# Designing a Nanobody Against a PilT Domain Protein from Nitrospirota

The target is a PilT domain protein from Nitrospirota, and the binder is a nanobody.

Target sequence: MLFVFVDTSALVAFFDKSDNHHLEAIAKMKVIKQQKIKLLMSDYIFDETVTMVLAKVGHKIAVEVGESILNQHIIKIVSLSDAIKRRAWEYFKRHNDKIYSFTDCTSFVLMEEKGISYYFSFDDDFKRAGFIDIYRRYL

Starting nanobody sequence: EVQLVESGGGLVQTGGSLRLSCTASGSMSIFDGMGWYRQVPGTQYELVAGITDIGRIVYEDSVKGRFTISRDNAKNTLYLQMNSLKPEDTGMYYCAGLIILRISFSWGQGTQVTVSS

In silico complex, binder last:
């Protein structure tokens, strides 16, 4: 079974009809569903996604998005362990030549721990960290 | 569940035209977005054209200016007008509809388009 890591940029693009990447996010999600690819995200990504939708679109839509993610069971949400957070902190300290957020670093460490090479994101940081855009494999 | 049925495919010569239709078994207004996808056997699906319920439209670069997507909610039909067809447009064409908050796609069995030299 193939897991693909999904980040905030992809989720916001998918749920927000006005996002510049909205139609591309729909197309990628369609292929993901057709190929029975499983999506995975962290609780930090869930937090960031709902918070960003609240700020960008509004409270009603943020609640609907959060409920969709929690209740449709299409995206596996993983709670970050203390061990992963400590390794993410070391990763953050080690990569002083790149502008990664701490959330990015938690995502990269989680992906390494899970053996996940593919991402669904519109953020260049995953490519810079050596991961592979799902588009390059399936789209 | 709403079912989608594509029609209007066929064999045409280079430079010809086809109009694809996609009819929904229920109200098409439930979809937040709809689109046409195509696949050459052994390849991945590509989005050809998409349209949202707020009127945003996108086209794949190679079809811009030649293809036109449109949606008629009164007739429960999505269209793809395909002009100036080229052999590279050959493939199976699929209609898809999305309900965003359900993360749910409806799609049909496809209609074959074959463009001869």
């Amino acid at each position: 079974m193939l897991f693909v890591f999904v980040d905030t940029s992809a989720l916001v693009a998918f749920f927000d009809k006005s996002d510049n990447h909205h139609l591309e996010a729909i197309a990628k999600m369609k292929v993901i569903k057709q190929q029975k690819i499983k999506l995975l995200m962290s609780d930090y990504i869930f937090d960031e996604t709902v918070t960003m939708v609240l700020a960008k679109v509004g409270h009603k839509i943020a609640v609907e998005v959060g409920e969709s993610i929690l209740n449709q069971h299409i995206i596996k949400i993983v709670s970050l362990s203390d061990a992963i957070k400590r390794r993410a902190w070391e990763y953050f300290k080690r990569h002083n030549d790149k502008i990664y957020s701490f959330t990015d670093c938690t995502s990269f460490v989680l992906m390494e721990e899970k053996g996940i090479s593919y991402y669904f994101s519109f953020d260049d940081d995953f490519k810079r960290a050596g991961f592979i855009d799902i588009y390059r494999r399936y789209l | 569940e709403v079912q989608l049925v594509e029609s209007g495919g066929g064999l045409v010569q280079t430079g010809g035209s086809l109009r694809l239709s996609c009819t929904a078994s229920g109200s098409m207004s439930i979809f937040d977005g709809m689109g046409w996808y195509r696949q050459v056997p052994g390849t991945q699906y590509e989005l050809v054209a998409g349209i949202t319920d707020i009127g945003r439209i996108v086209y794949e670069d190679s079809v811009k200016g030649r293809f036109t997507i449109s949606r008629d909610n009164a007739k429960n039909t999505l269209y793809l007008q395909m002009n100036s067809l080229k052999p590279e447009d050959t493939g199976m064409y699929y209609c898809a509809g999305l309900i965003i908050l359900r993360i749910s796609f409806s799609w049909g069995q496809g209609t074959q388009v074959t463009v001869s030299s």

Both the structures and the outcomes described here were computed by a structure prediction model; no assay measured any binding. Residues are numbered sequentially along each chain, not by an antibody numbering scheme.

## 1. G33Y/I54N

The first variant combined G33Y in CDR1 with I54N in CDR2. It was a far better predicted binder than the starting sequence and became the new parent sequence.

Gly33 of the nanobody had made no steady contact with the target, whereas Tyr33 packed against target Leu23 and Ile26. At position 54, the isoleucine had rested on target Lys17, and the asparagine scarcely reached it. Two framework contacts also disappeared: Tyr37 with target Ala27, and Gln44 with target Leu139. The gain probably came from the large aromatic side chain covering two hydrophobic target residues, although this variant did not separate the two substitutions.

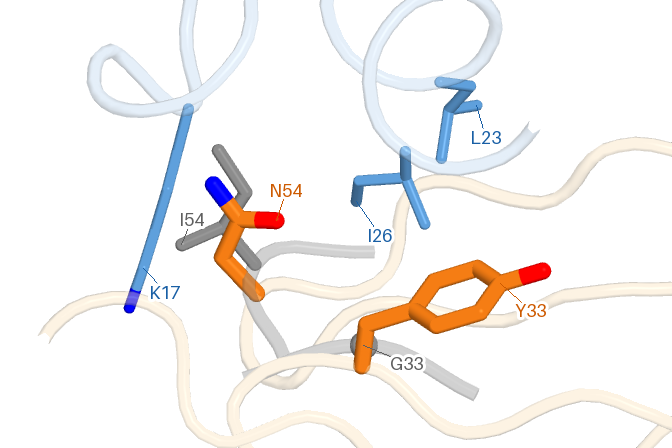
Close-up of G33Y/I54N near target Lys17, Leu23 and Ile26, with the old side chains in gray, the new ones in orange and the target's residues in blue. Throughout, dashed lines are the polar contacts of just the one model drawn; the text follows the consensus of the predictions, so the two can differ.

## 2. L98Y/I100S

The next variant carried two CDR3 substitutions, L98Y and I100S. Predicted affinity was much lower, and the parent sequence was kept.

In the parent sequence, the nanobody's Leu98 packed against target Phe14 and Ile26, while its Ile100 packed against target Phe14, Phe15 and Lys17. The model could not place the variant reliably on the target, so its new contacts cannot be read. A likely reason is that both changes put a polar hydroxyl group where a purely hydrophobic side chain had faced hydrophobic target residues. How much each contributed is unknown.

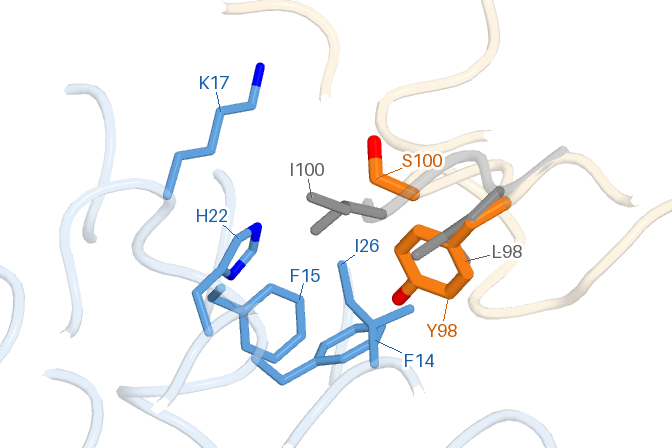
Close-up of L98Y/I100S, laid onto the earlier design's pose, near target Phe14, Phe15, Lys17, His22 and Ile26.

## 3. T52V/N54T

This variant changed two CDR2 positions, with T52V and N54T. Predicted binding was improved, and the variant became the parent sequence.

Before the change, the nanobody's Thr52 only grazed target His22 and Leu23, and its Asn54 only grazed target Lys17. Afterward, Val52 packed against Lys17, His22 and Leu23, and Thr54 packed against Lys17. Valine is more hydrophobic than threonine, which may suit the neighborhood of Leu23. The two substitutions were made together, so the credit remains shared.

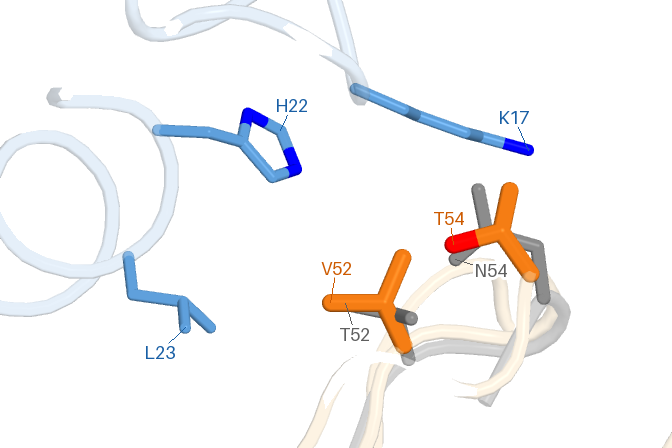
Close-up of T52V/N54T near target Lys17, His22 and Leu23.

## 4. I103W

Here a single CDR3 substitution, I103W, enlarged a hydrophobic side chain. The variant was a poorer predicted binder, so the parent sequence stayed in place.

The nanobody's Ile103 packed against target Phe14, Phe15, Met29 and Ile74, and its backbone hydrogen-bonded to Lys33. Trp103 kept all of these contacts. It also reached target Ile69, Gln72 and Ile75 and formed hydrogen bonds with Ser68. By contacts alone this looks like a richer interface, so the contacts do not explain the decline. Tryptophan's bulk may carry a cost that they do not show.

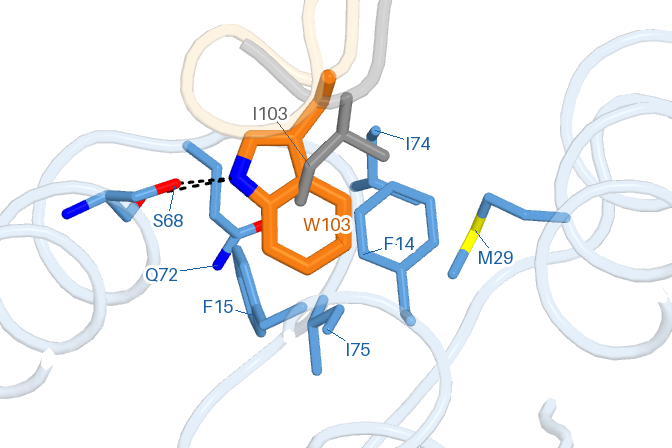
Close-up of I103W near target Phe14, Phe15, Met29, Ser68, Gln72, Ile74 and Ile75.

## 5. I103Q

The same position was then given a polar side chain, I103Q. The predicted effect was strongly negative, and the parent sequence was retained.

Gln103 of the nanobody still packed against target Phe15 and Ile74, and the backbone hydrogen bond to Lys33 survived. Contacts with Phe14 and Met29 were lost, while a hydrogen bond to Ser68 was gained. That new bond evidently did not compensate, probably because a polar amide is a poor substitute for a hydrophobic side chain beside Phe14 and Met29.

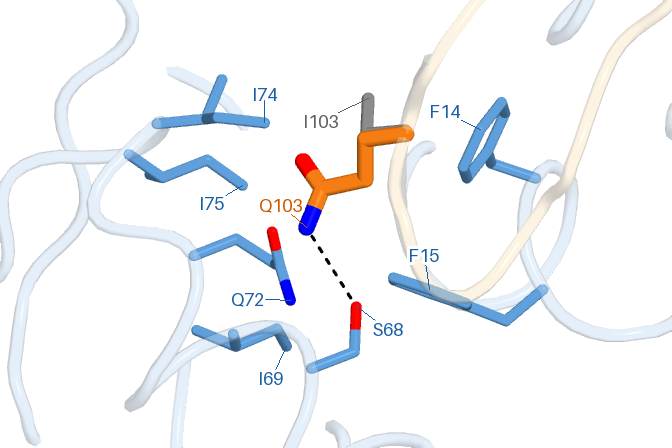
Close-up of I103Q near target Phe14, Phe15, Ser68, Ile69, Gln72, Ile74 and Ile75.

## 6. V52I

In CDR2, V52I made a small hydrophobic side chain slightly larger. Predicted binding was reduced, and the parent sequence did not change.

Ile52 of the nanobody touched the same target residues as Val52 had: Lys17, His22 and Leu23. Elsewhere, Gln44 gained contact with target Tyr138 and Trp107 with target Gln34, while Leu101 lost its packing against target Ser68. These shifts offer no clear explanation for the poorer prediction.

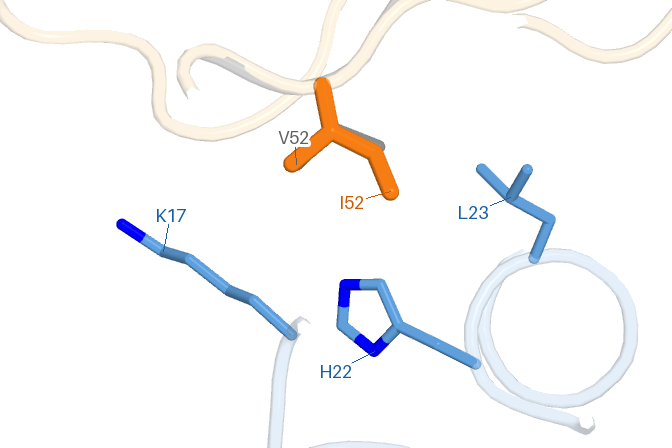
Close-up of V52I near target Lys17, His22 and Leu23.

## 7. Y33M/V52T

This variant paired Y33M in CDR1 with V52T in CDR2. It was a far poorer predicted binder, and the parent sequence was kept.

Met33 of the nanobody still packed against target Leu23 and Ile26, as Tyr33 had. Thr52, however, only skimmed Leu23, and the neighboring Thr54 lost its packing against Lys17. Leu101 also lost contact with Ser68, while Gln44 gained Tyr138 and Ile103 gained Gln72. The weaker CDR2 contacts may have contributed, since threonine is more polar than valine, but the loss of the aromatic ring at position 33 cannot be ruled out.

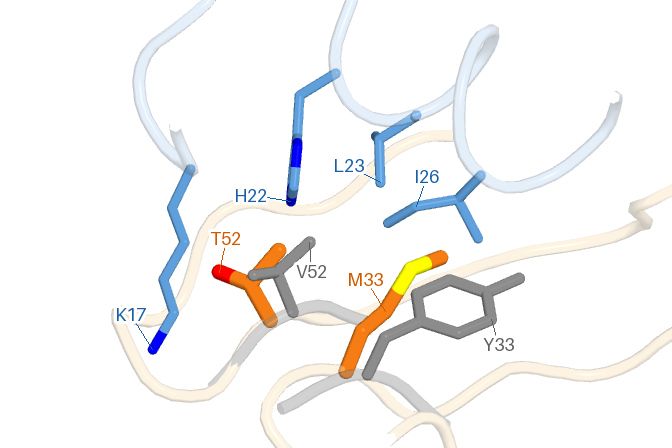
Close-up of Y33M/V52T near target Lys17, His22, Leu23 and Ile26.

## 8. F105W

In CDR3, F105W exchanged one aromatic side chain for a larger one. Predicted affinity increased, and the variant became the parent sequence.

The nanobody's Phe105 had packed against target Ile26, Met29, Lys30 and Lys33; Trp105 kept all but Ile26. Around it, the backbone of Arg102 formed a hydrogen bond to target Gln72. Ile103 gained packing against Lys33 and Gln72 but gave up Phe15 and Ile74. Tryptophan's broader aromatic surface may suit the stretch formed by Met29 and the two lysines.

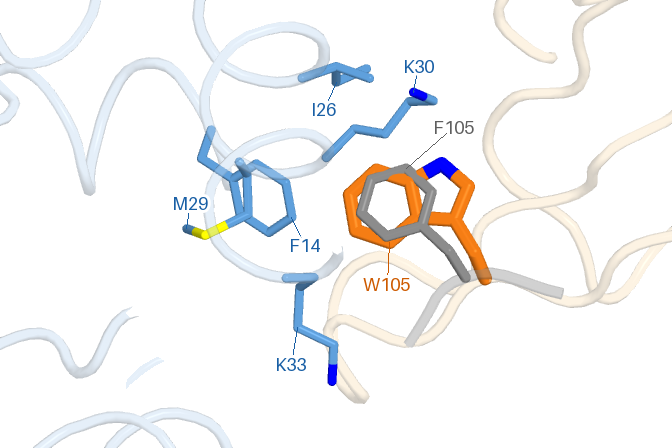
Close-up of F105W near target Phe14, Ile26, Met29, Lys30 and Lys33.

## 9. Y33G

The substitution Y33G returned position 33 to glycine, this time on its own. Predicted affinity was much lower, and the parent sequence remained.

The contacts of Tyr33 with target Leu23 and Ile26 vanished, and the nanobody's Leu98 also lost its packing against Phe14. Because nothing else was changed, this variant isolates the value of Tyr33: glycine has no side chain with which to cover the hydrophobic residues.

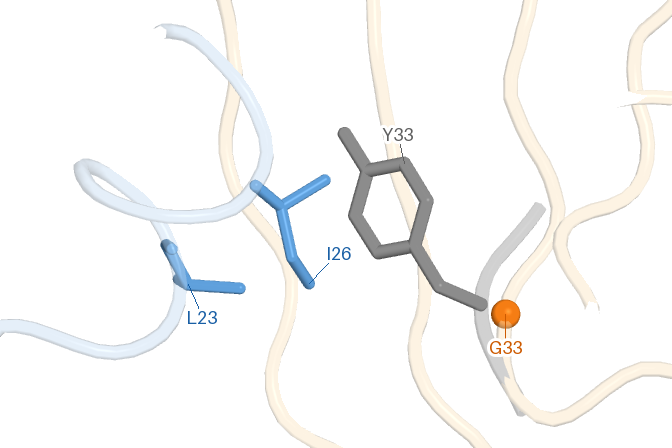
Close-up of Y33G near target Leu23 and Ile26.

## 10. D53Y/I103F

This variant joined D53Y in CDR2 to I103F in CDR3. Predicted binding was greatly reduced, and the parent sequence was retained.

Asp53 of the nanobody had formed a salt bridge with target Lys17; Tyr53 made no steady contact. Phe103 held on to target Phe14 and Gln72 and gained Phe15, Ser68, Ile74 and Ile75, but lost Met29, Lys33 and the backbone hydrogen bond to Lys33. Val52 and Thr54 also lost contact with Lys17, and Arg102 lost its hydrogen bond to Gln72. Removing the negative charge opposite Lys17 probably hurt, though the share due to I103F is unresolved.

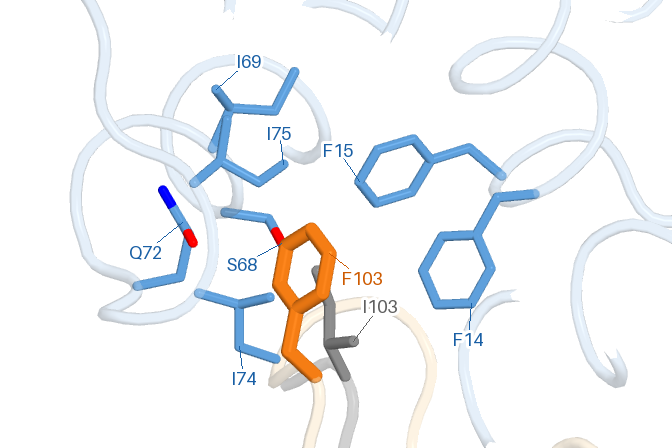
Close-up of I103F, from the D53Y/I103F variant, near target Phe14, Phe15, Ser68, Ile69, Gln72, Ile74 and Ile75.

## 11. L98G

A single CDR3 substitution, L98G, removed a hydrophobic side chain. The variant was a far poorer predicted binder, leaving the parent sequence as it was.

Leu98 of the nanobody had packed against target Phe14 and Ile26, and Gly98 made no steady contact. Val52 lost Lys17 and His22, and Arg102 lost its hydrogen bond to Gln72. New contacts from Tyr45 to Gln34, Leu47 to Ala27 and Ile100 to Ile26 did not make up the difference. The simplest inference is that the hydrophobic side chain itself was needed here.

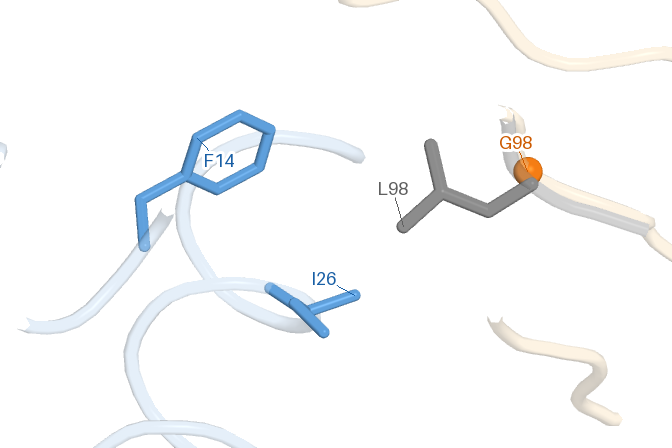
Close-up of L98G near target Phe14 and Ile26.

## 12. Y33I/T54D

The next pair was Y33I in CDR1 and T54D in CDR2. The predicted effect was strongly negative, and the parent sequence stayed.

Ile33 of the nanobody kept target Ile26 but lost Leu23. Asp54 made no steady contact, although its charge is opposite to that of nearby Lys17. Val52 lost Lys17 and His22, and Arg56 lost its hydrogen bond to the backbone of Asp19. Isoleucine is smaller than tyrosine and not aromatic, which may account for part of the decline; the effect of T54D was not isolated.

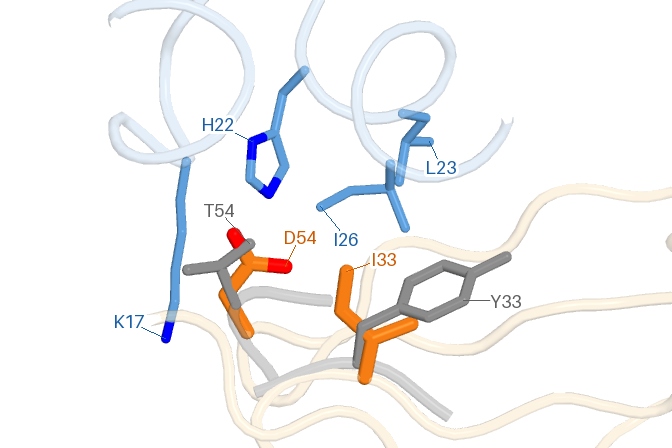
Close-up of Y33I/T54D near target Lys17, His22, Leu23 and Ile26.

## 13. I100K/I103R

Two CDR3 isoleucines were replaced by positively charged residues in I100K/I103R. Predicted affinity decreased sharply, and the parent sequence was kept.

In the parent sequence, Ile100 packed against target Phe14, Phe15 and Lys17, and Ile103 against Phe14, Met29, Lys33 and Gln72. The variant's position on the target could not be predicted reliably, so no new contacts can be described. Placing positive charges near the target's own lysines was probably unfavorable, but the two substitutions cannot be told apart.

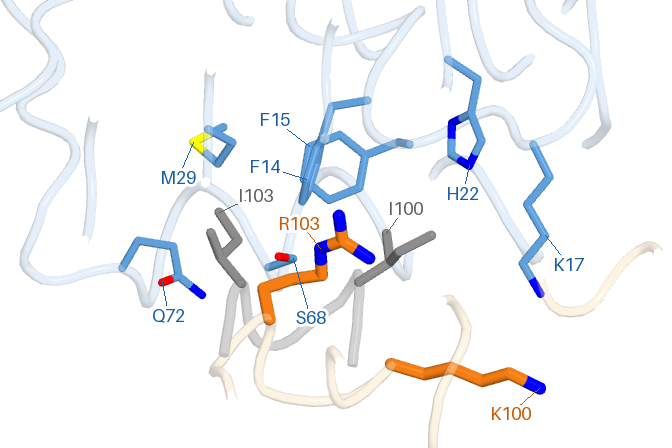
Close-up of I100K/I103R, laid onto the earlier design's pose, near target Phe14, Phe15, Lys17, His22, Met29, Ser68 and Gln72.

## 14. V52T/D53Q

This variant changed adjacent CDR2 positions, V52T and D53Q. Predicted binding was reduced, and the parent sequence was unchanged.

Thr52 of the nanobody only brushed target His22 and Leu23, and Gln53 made slight contact with Lys17 in place of a salt bridge. Thr54 lost Lys17, Val58 lost Leu23 and Ile103 lost Lys33. Gln44 gained a hydrogen bond to Gln35, and Tyr45 gained packing against Gln34. Glutamine carries no charge to pair with Lys17, a plausible part of the loss, with V52T perhaps supplying the rest.

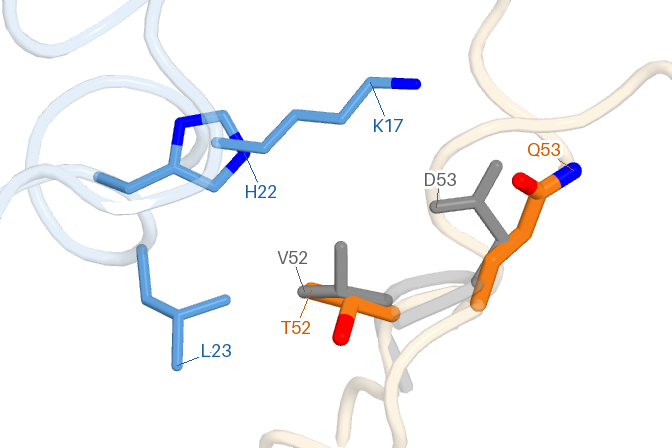
Close-up of V52T/D53Q near target Lys17, His22 and Leu23.

## 15. I57L

In CDR2, I57L exchanged one hydrophobic side chain for another of the same size. Predicted affinity was essentially unchanged, and the parent sequence was not replaced.

Both Ile57 and Leu57 of the nanobody only grazed target Leu23. With so little contact at stake, a neutral result is unsurprising.

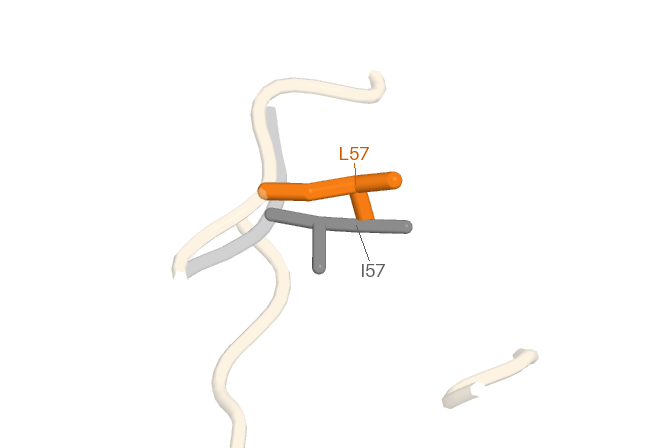
Close-up of I57L, with no target residue close enough to be drawn.

## 16. I103K

The last variant placed a lysine in CDR3 with I103K. It was a far poorer predicted binder, and the parent sequence was retained.

Ile103 of the nanobody had packed against target Phe14, Met29, Lys33 and Gln72, with a backbone hydrogen bond to Lys33. The model gave no dependable placement for the variant, so its contacts remain unknown. A positive charge close to Lys33, in place of a hydrophobic side chain, is a likely reason.

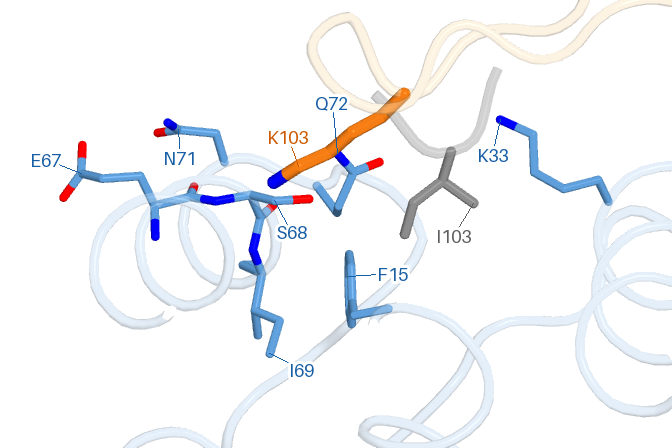
Close-up of I103K, laid onto the earlier design's pose, near target Phe15, Lys33, Glu67, Ser68, Ile69, Asn71 and Gln72.

## The best design

The best predicted binder was the F105W variant, which differed from the starting sequence by G33Y, T52V, I54T and F105W. Its predicted affinity was far higher than that of the starting sequence.

Final nanobody sequence: EVQLVESGGGLVQTGGSLRLSCTASGSMSIFDYMGWYRQVPGTQYELVAGIVDTGRIVYEDSVKGRFTISRDNAKNTLYLQMNSLKPEDTGMYYCAGLIILRISWSWGQGTQVTVSS

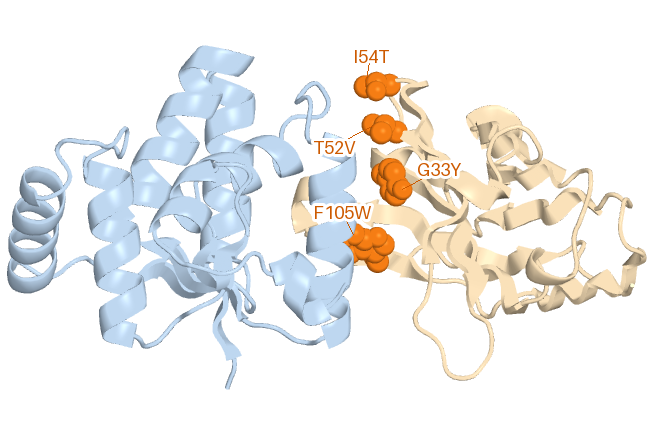
The whole final complex, with the target in pale blue, the nanobody in pale orange and the side chains that differ from the start shown as orange spheres.

## What this target wants from a binder

The predictions favor a hydrophobic CDR3 set against target Phe14, Phe15, Ile26 and Met29. Leucine at position 98 was clearly preferred to glycine. Isoleucine at 103 outperformed tryptophan, glutamine and lysine, so neither added bulk nor polarity nor positive charge helped there; phenylalanine and arginine also fared badly, but only in combinations. Ile100 was changed only alongside other residues, so its case is suggestive. At 105, tryptophan was favored over phenylalanine beside Met29, Lys30 and Lys33.

In CDR1, Tyr33 is the best-supported choice for covering Leu23 and Ile26. In CDR2, valine at 52 was favored over isoleucine and, in combinations only, over threonine. Asp53 offers a negative charge to Lys17, and both variants lacking it were predicted to be poorer, though each carried a second substitution. Threonine at 54 belongs to the best design, but its own effect was never isolated. Position 57 appears tolerant of a leucine.

Asp32, which also forms a salt bridge with Lys17, and Arg56, which hydrogen-bonds to the target's backbone, were never varied; keeping them is a reasonable precaution rather than a tested lesson. Above all, the predictions advise against positive charge near the target's lysines and against judging a substitution by its number of contacts alone.